Changing side chains on a minibinder for glycine cleavage system protein H

The starting design was a helical minibinder of 63 residues, modelled with its second and third helices lying across the strands and neighbouring loops of its target, glycine cleavage system protein H from an unclassified Desulfovibrio.

Target sequence: MSLIPEDLRYSKDHMWVRMKDGEAVIGVTDYAQAQMDGITYMRIPSAGSHLAVGEVCGMVESSKPTKDLICPVKGEVAEANVALDSTPELCNKDPYGKGWILRIKTVEAPKDLMDAAAYADFCKTASK

Starting design: SPEEEAREERLLRELLARLRAARTVEEARRVFYEFWGRYQGRISNRSMARAIRLYQAAKEALQ

Co-folded model of the target and the binder:
Amino acid sequence: MSLIPEDLRYSKDHMWVRMKDGEAVIGVTDYAQAQMDGITYMRIPSAGSHLAVGEVCGMVESSKPTKDLICPVKGEVAEANVALDSTPELCNKDPYGKGWILRIKTVEAPKDLMDAAAYADFCKTASK
Amino acid sequence: SPEEEAREERLLRELLARLRAARTVEEARRVFYEFWGRYQGRISNRSMARAIRLYQAAKEALQ
């Protein structure tokens, strides 16, 4: 059973979003890392990069096929978690804390993000 | 634009050629990570997604 914090928003591409004061912190959900049997390598964009909703904002490797990460918000990367280059298992062990990927300055959140209950339901219907 | 699309297609063909020349997964990863570092945020989302799929196919061929 995956952990799905109530105070976050979630995309159909299995990204979580924490919104605060015009910034979004994003990462991979606990469900997604578990479905991949754990992330082993990843690439993420540099601070200063501009991202649109739906844009590739990273790539993750696991024992399963390599997956692109899809950005859930529009904005400029203020900070990237550079620890993930050497310690990608933070995404597996603490996906909503130390496993954060990008902090993005944004003026708006997209309207299609799910709350925790909707995301939990999405995961049940998508897992078939 | 047609010029951007043509450039990105050439970049993907070059990436594919380098990936096919790789003899190990480690070599393929180095090739792809260089591409990522150079072009992340500078080519379309569609082209980067295609690059990721080319990299995955190369890894599968080497395993």

All structures and outcomes here came from computer prediction, and none was measured in an experiment.

The binder's Phe32, Tyr33, Ile52 and Tyr55 gathered around the target's Met59, with the binder's Trp36 lying nearby against target Arg43, Ile44, Val56 and Gly58. The target's Glu61 drew salt bridges from binder Arg29 and Lys59 and hydrogen bonds from both tyrosines. Gln40, Asn45 and Gln56 of the binder added further hydrogen bonds. Each variant was compared with the baseline, the best design up to that point, which at first was the starting design.

Ile52Glu put an acid in the binder's third helix, where isoleucine had rested against the target's Met59 and Asp68. The variant came out behind in the prediction. It had no reliable pose, so its contacts could not be read, but a negative charge would plausibly be unwelcome between a greasy methionine and an aspartate.

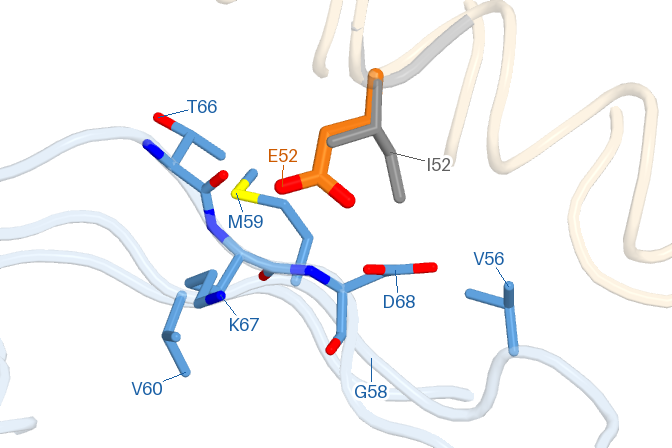
Ile52Glu laid onto the earlier design's pose near Met59 and Asp68, with the old side chain in gray, the new one in orange and target residues in blue. The close-ups each come from a single predicted structure, whose polar contacts are dashed; the text follows the consensus of the predictions, so the two can differ.

Arg29Lys exchanged one positive side chain for another in the second helix. The arginine had leaned on the target's Tyr41 while forming a salt bridge with Glu61. This variant ranked lower, and the model could not place it with confidence. Lysine keeps the charge but lacks arginine's reach and flat guanidinium group, which may be needed to serve both partners at once.

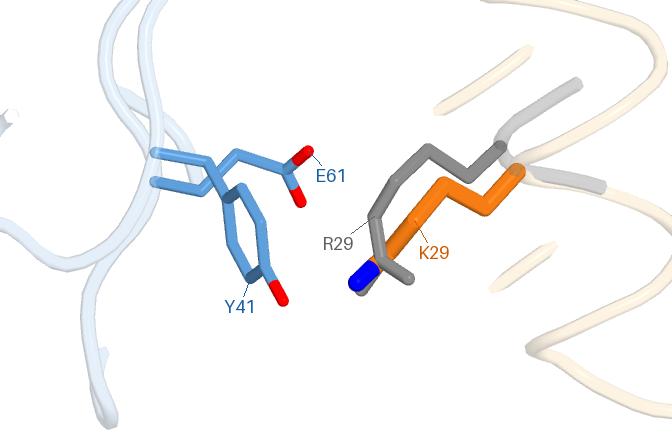
Arg29Lys beside the target's Tyr41 and Glu61.

Ile52Leu replaced the isoleucine touching target Met59 and Asp68 with its isomer. Computed binding went down sharply, and no dependable pose emerged. Since leucine is about as hydrophobic but branches farther from the backbone, the position seemed to need a particular shape, which neither leucine nor glutamate supplied.

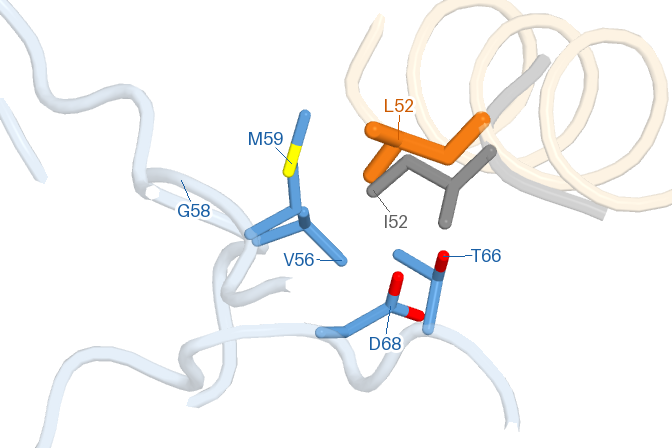
Ile52Leu with the target's Val56, Gly58, Met59 and Asp68.

Asn45Asp altered the beginning of the third helix, where asparagine had hydrogen bonded to the backbone of target Gly54 and Val56 and lain against Glu55 and Val56. The change was predicted to be very harmful, leaving the binder's placement uncertain. Aspartate cannot donate hydrogen bonds as an amide does, and its charge was probably repelled by Glu55.

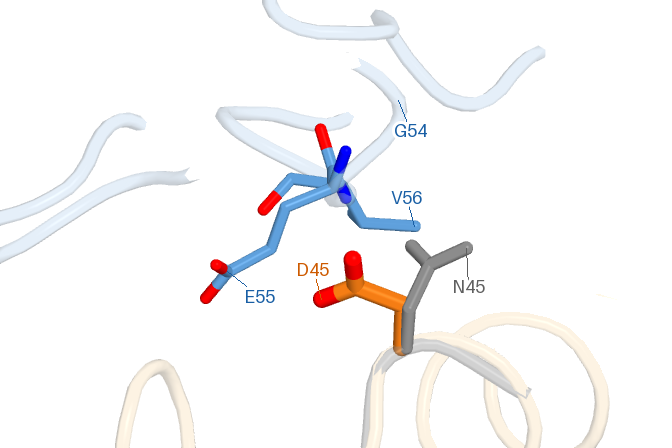
Asn45Asp laid onto the earlier design's pose, next to the target's Gly54, Glu55 and Val56.

Tyr33Phe removed the hydroxyl from a second-helix tyrosine that had touched the target's Arg43 and Met59 and hydrogen bonded to Glu61. The variant was superior by the score and became the baseline. The phenylalanine ring lay against Tyr41 and Arg43, and the binder's Ala49 picked up a contact with target Val56. A small shift in seating may have made up for the missing hydrogen bond.

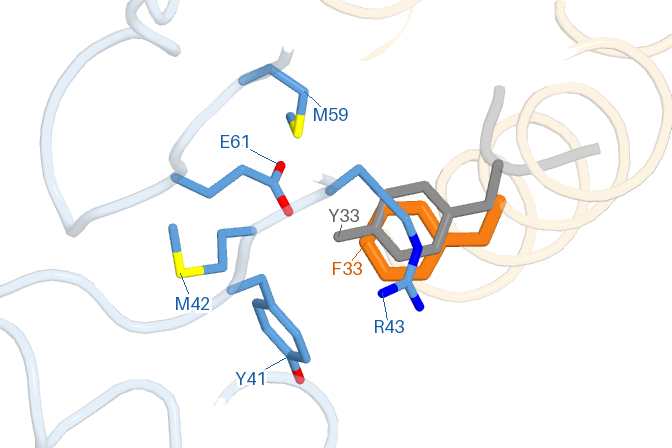
Tyr33Phe among the target's Tyr41, Arg43, Met59 and Glu61.

Tyr55Phe made the same substitution in the third helix, where the tyrosine had packed against target Met59 and Glu61 and hydrogen bonded to the latter. It was predicted to be harmless but no help, so the baseline kept Tyr55. The ring retained both packing partners without the hydrogen bond. Elsewhere, binder Arg29, Phe33 and Trp36 gained packing, while Trp36 and Gln40 lost hydrogen bonds to target Ile44 and Ser46, respectively. The ring apparently mattered more than its hydroxyl.

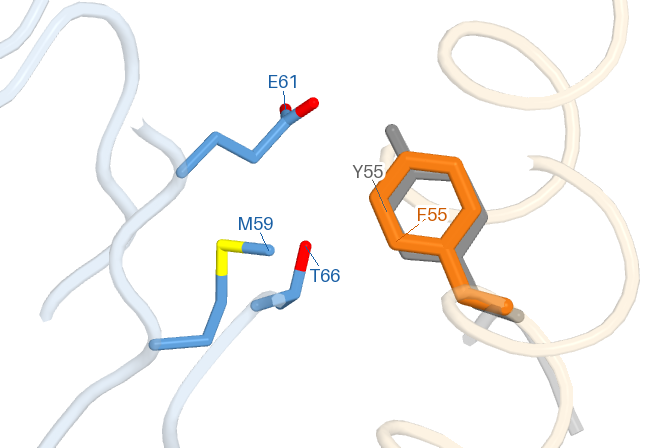
Tyr55Phe with the target's Met59, Glu61 and Thr66.

Ala49Met lengthened the small third-helix side chain that now touched the target's Val56. It ranked lower than the baseline and gave no trustworthy pose. A contact close enough for a methyl group to make may leave little room for methionine.

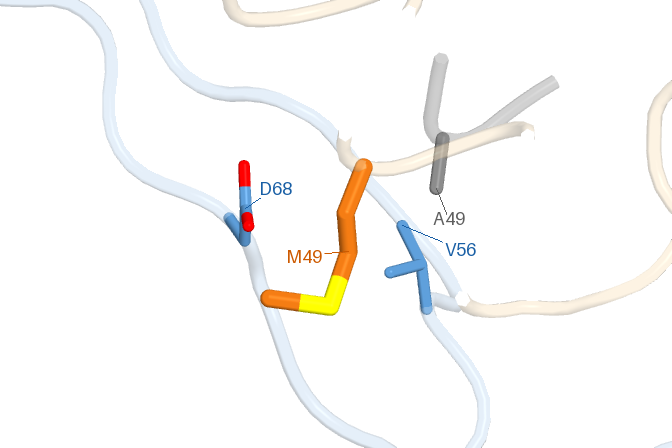
Ala49Met near the target's Val56 and Asp68.

Gln56Lys introduced a positive charge farther along that helix. The glutamine had rested on the target's Pro65 and hydrogen bonded to both the backbone and side chain of Thr66. Computed binding went up, and the change joined Phe33 in the baseline. The lysine lay along Thr66 and formed a salt bridge with target Asp68, which lost its bridge to the binder's Arg53. Binder Asn45 also gained a hydrogen bond to the backbone of target His50, and Ile52 reached target Gly58. Lysine may have been the better placed partner for Asp68, with a chain long enough to pack on the way.

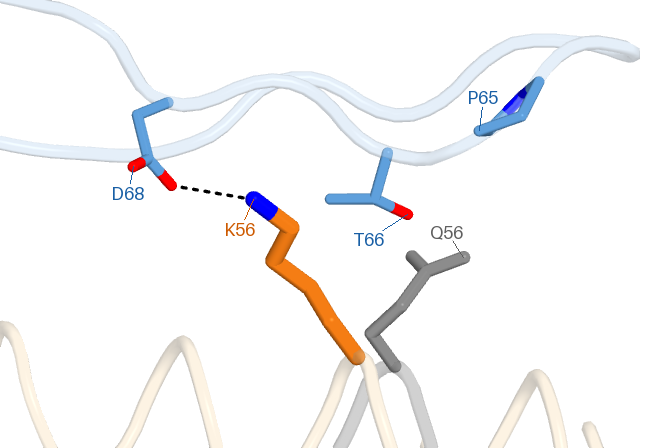
Gln56Lys with the target's Pro65, Thr66 and Asp68.

Arg29Thr placed a short, neutral residue where the binder's arginine had spanned target Tyr41 and Glu61. The variant fell far behind in the prediction and had no well-defined pose. Threonine cannot form a salt bridge and was probably too short for either partner.

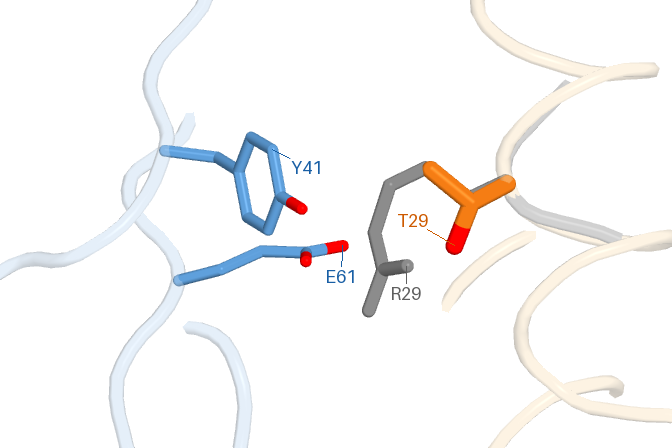
Arg29Thr laid onto the earlier design's pose, with the target's Tyr41 and Glu61.

Arg29Tyr offered those same two target residues a large aromatic side chain in place of the arginine. It was far inferior by the score, again without a reliable placement. Taken with lysine and threonine, this suggested that neither charge nor bulk sufficed, and that arginine suited the spot by combining length, a flat face and a positive tip.

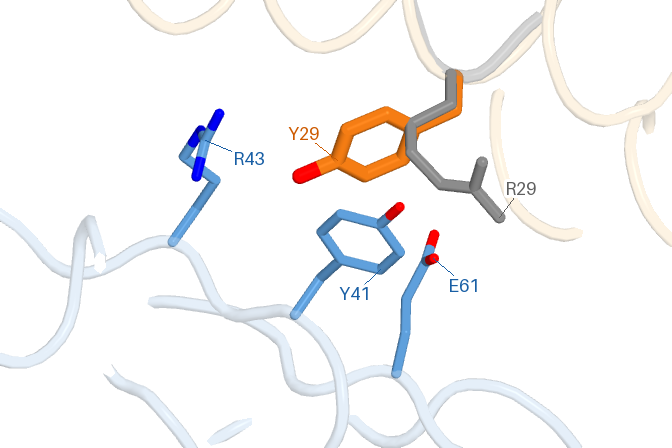
Arg29Tyr near the target's Tyr41, Arg43 and Glu61.

Phe33Tyr returned the hydroxyl to the binder ring, which in the baseline touched target Tyr41, Arg43 and Met59. This variant came out ahead in the prediction and became the baseline, leaving Lys56 as the only change carried forward. The tyrosine packed against Arg43 and Met59 and regained its hydrogen bond to Glu61. The opposite swap had also ranked higher, before Lys56 was present, and the contacts did not explain the reversal. The preference may have depended on the rest of the interface, or reflected variability in the predictions.

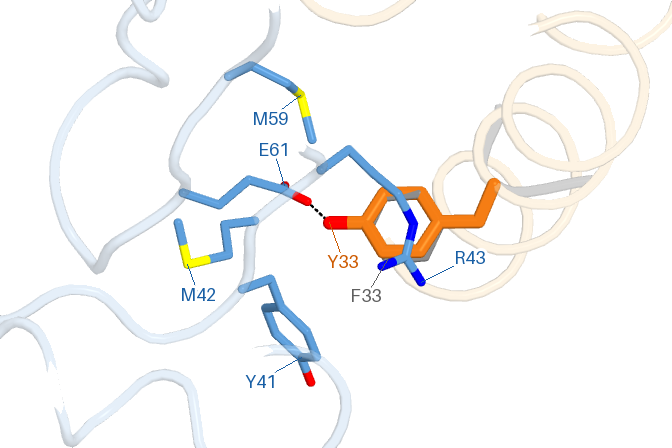
Phe33Tyr among the target's Tyr41, Arg43, Met59 and Glu61.

Tyr55Asp substituted a small acid for the binder ring that lay on target Met59 and hydrogen bonded to Glu61. Computed binding dropped steeply, and the pose became uncertain. Unlike phenylalanine, aspartate gave up the ring, and it presumably also set a negative charge close to Glu61.

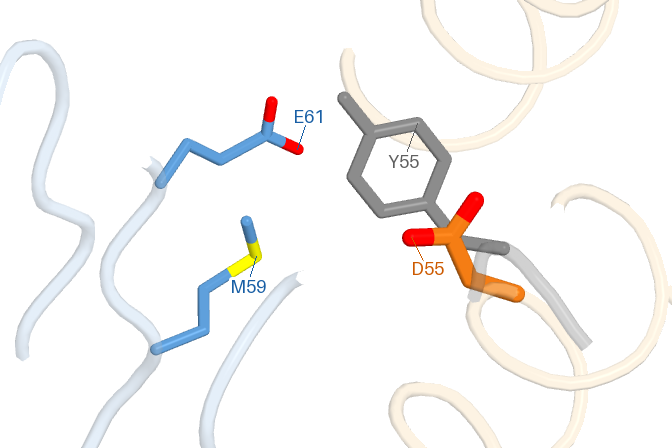
Tyr55Asp beside the target's Met59 and Glu61.

Tyr33Asp put that acid in place of the other tyrosine, which contacted target Arg43, Met59 and Glu61. The variant ranked far lower. The aspartate did find partners, a hydrogen bond with Tyr41 and a salt bridge with Arg43, but it no longer touched Met59 or Glu61. New polar contacts seemed a poor substitute for the aromatic packing that both tyrosine and phenylalanine had provided.

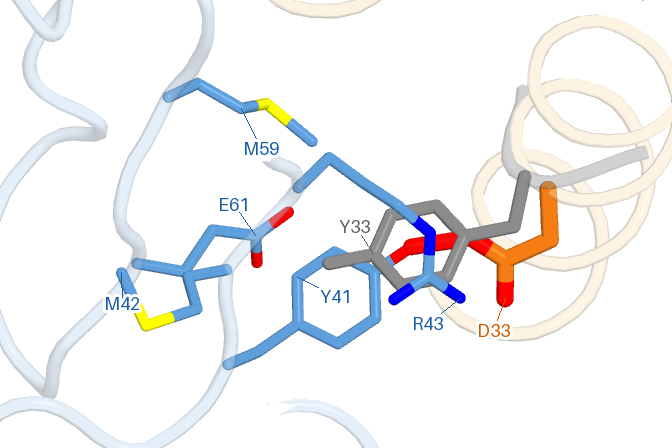
Tyr33Asp with the target's Tyr41, Arg43, Met59 and Glu61.

Ser44Pro changed the binder loop just before the third helix, where serine had made no consistent contact with the target. The variant ranked about level with the baseline and was not kept. Proline made no lasting contact either, and any stiffening of the loop appeared to matter little.

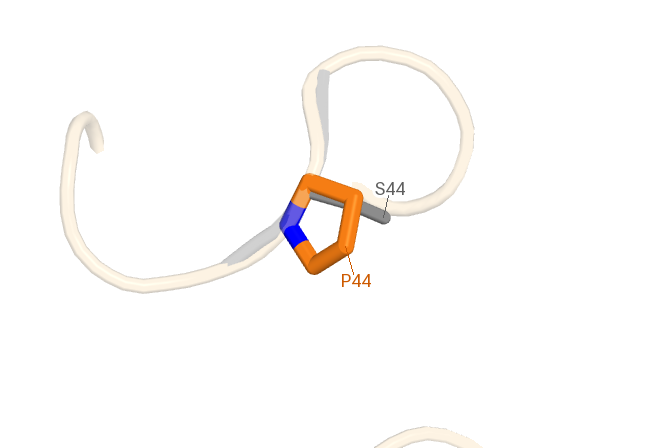
Ser44Pro, with no target residue close enough to be drawn.

Phe32Trp enlarged the second-helix ring that sat against the target's Met59. The prediction put it far behind the baseline, with no convincing pose. The bigger indole may not have fitted among the other binder side chains surrounding that methionine.

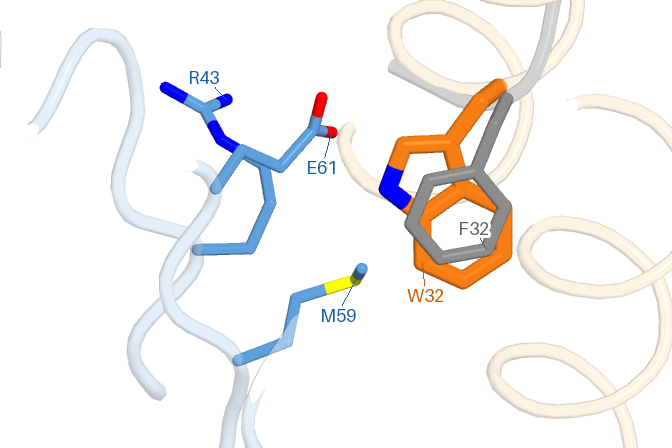
Phe32Trp near the target's Arg43, Met59 and Glu61.

Phe32Ile gave the same Met59 contact to a smaller, branched hydrophobic residue. This was predicted to be strongly harmful. Isoleucine still touched Met59, but the binder's neighbouring Tyr33 lost its hydrogen bond to target Glu61. Beyond its own contact, the phenylalanine may have helped hold its neighbour in position.

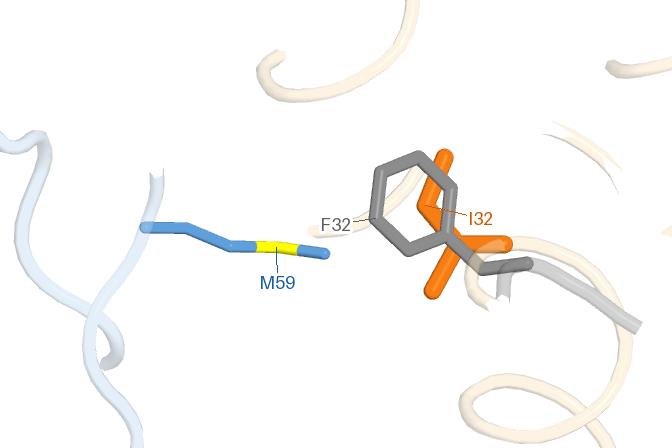
Phe32Ile against the target's Met59.

Ala49Met was tried again, now on the baseline carrying Tyr33 and Lys56, where the alanine still touched target Val56. It was much inferior by the score. This time a pose was available, with methionine on Val56 and the surrounding contacts rearranged. Binder Trp36 reached target Cys57, and binder Asn45 and Lys56 gained hydrogen bonds to the backbones of target Val56 and Thr66, respectively. However, Gln40 lost its bonds to target Ser46, and Asn45 its bond to His50. The extra bulk may have nudged the binder into a less favourable seat.

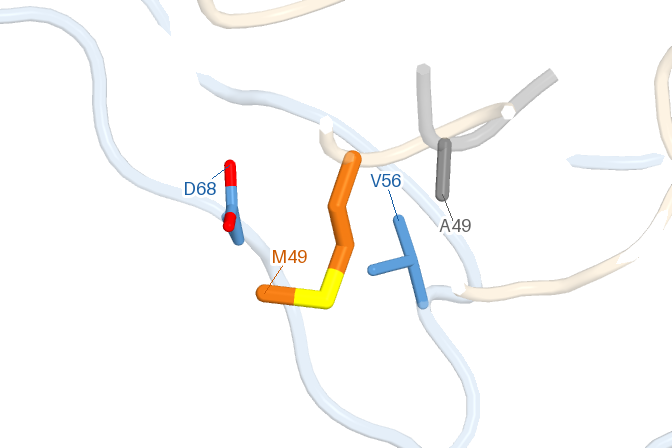
Ala49Met on the newer baseline, with the target's Val56 and Asp68.

Phe32Ser traded the binder ring on target Met59 for a small polar side chain. Computed binding fell a long way. Serine only grazed the target's Arg43, while binder Tyr33 lost both its packing on Met59 and its hydrogen bond to Glu61. Together with tryptophan and isoleucine, this pointed to a space closely matched to phenylalanine.

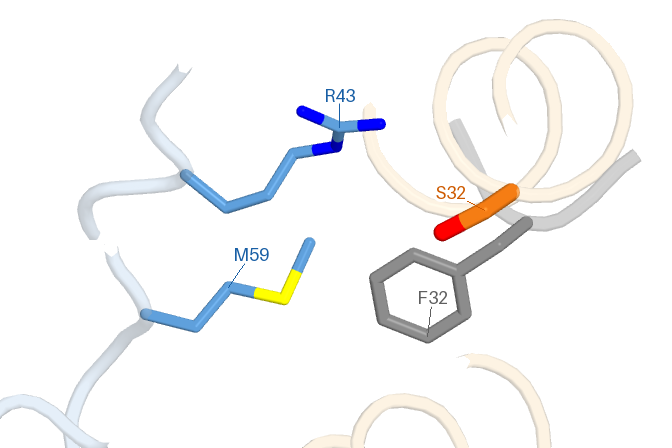
Phe32Ser near the target's Arg43 and Met59.

Lys59Gln neutralised a residue near the end of the third helix that had formed a salt bridge with target Glu61 and a hydrogen bond with Thr66. The variant ranked far below the baseline. Glutamine held no consistent contact with the target, probably because it lacked both the reach and the charge of lysine.

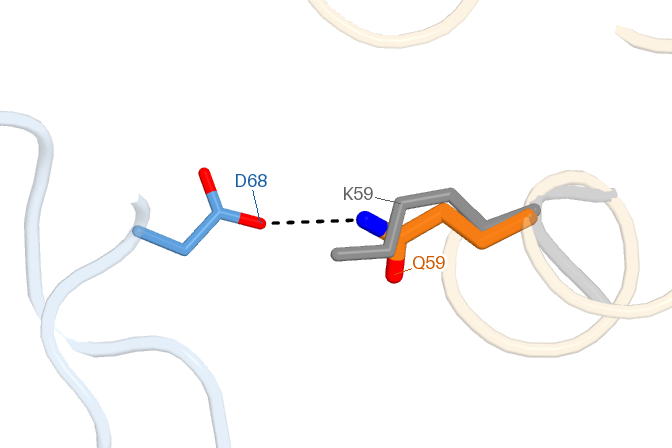
Lys59Gln with the target's Asp68, the old binder laid onto the new pose.

The best design overall was the starting sequence with Gln56Lys alone, since position 33 had returned to tyrosine. It ranked far higher than the start, and its interface was predicted with confidence.

Final design: SPEEEAREERLLRELLARLRAARTVEEARRVFYEFWGRYQGRISNRSMARAIRLYKAAKEALQ

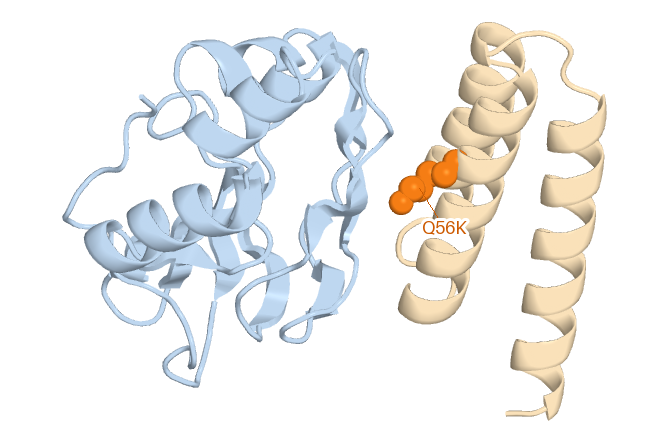
The whole final complex, with the target in pale blue, the binder in pale orange and the changed side chain, Lys56, as orange spheres.

For this target, the predictions favoured a closely fitted hydrophobic cluster around Met59, made of the binder's Phe32, Ile52 and aromatic rings at positions 33 and 55. Tyrosine ranked higher at 33 once Lys56 was present, while tyrosine and phenylalanine were about equal at 55. Around that cluster they favoured long, positive binder side chains facing the target's acids: Arg29 and Lys59 for Glu61, and Lys56 for Asp68. Near target Glu55 and Val56 they preferred the neutral amide of Asn45 and the small Ala49. Binder Trp36, on target Arg43, Ile44 and Gly58, and Gln40, bonded to target Ser46 and Ser49, also carried the interface but were never varied.

The predictions argued against acids at binder positions 33, 45, 52 and 55, extra bulk at 32 or 49, smaller residues at 32, and loss of charge at 29 or 59. They also disfavoured two swaps that look conservative, lysine for Arg29 and leucine for Ile52, suggesting that this surface wanted a matching shape as well as matching chemistry.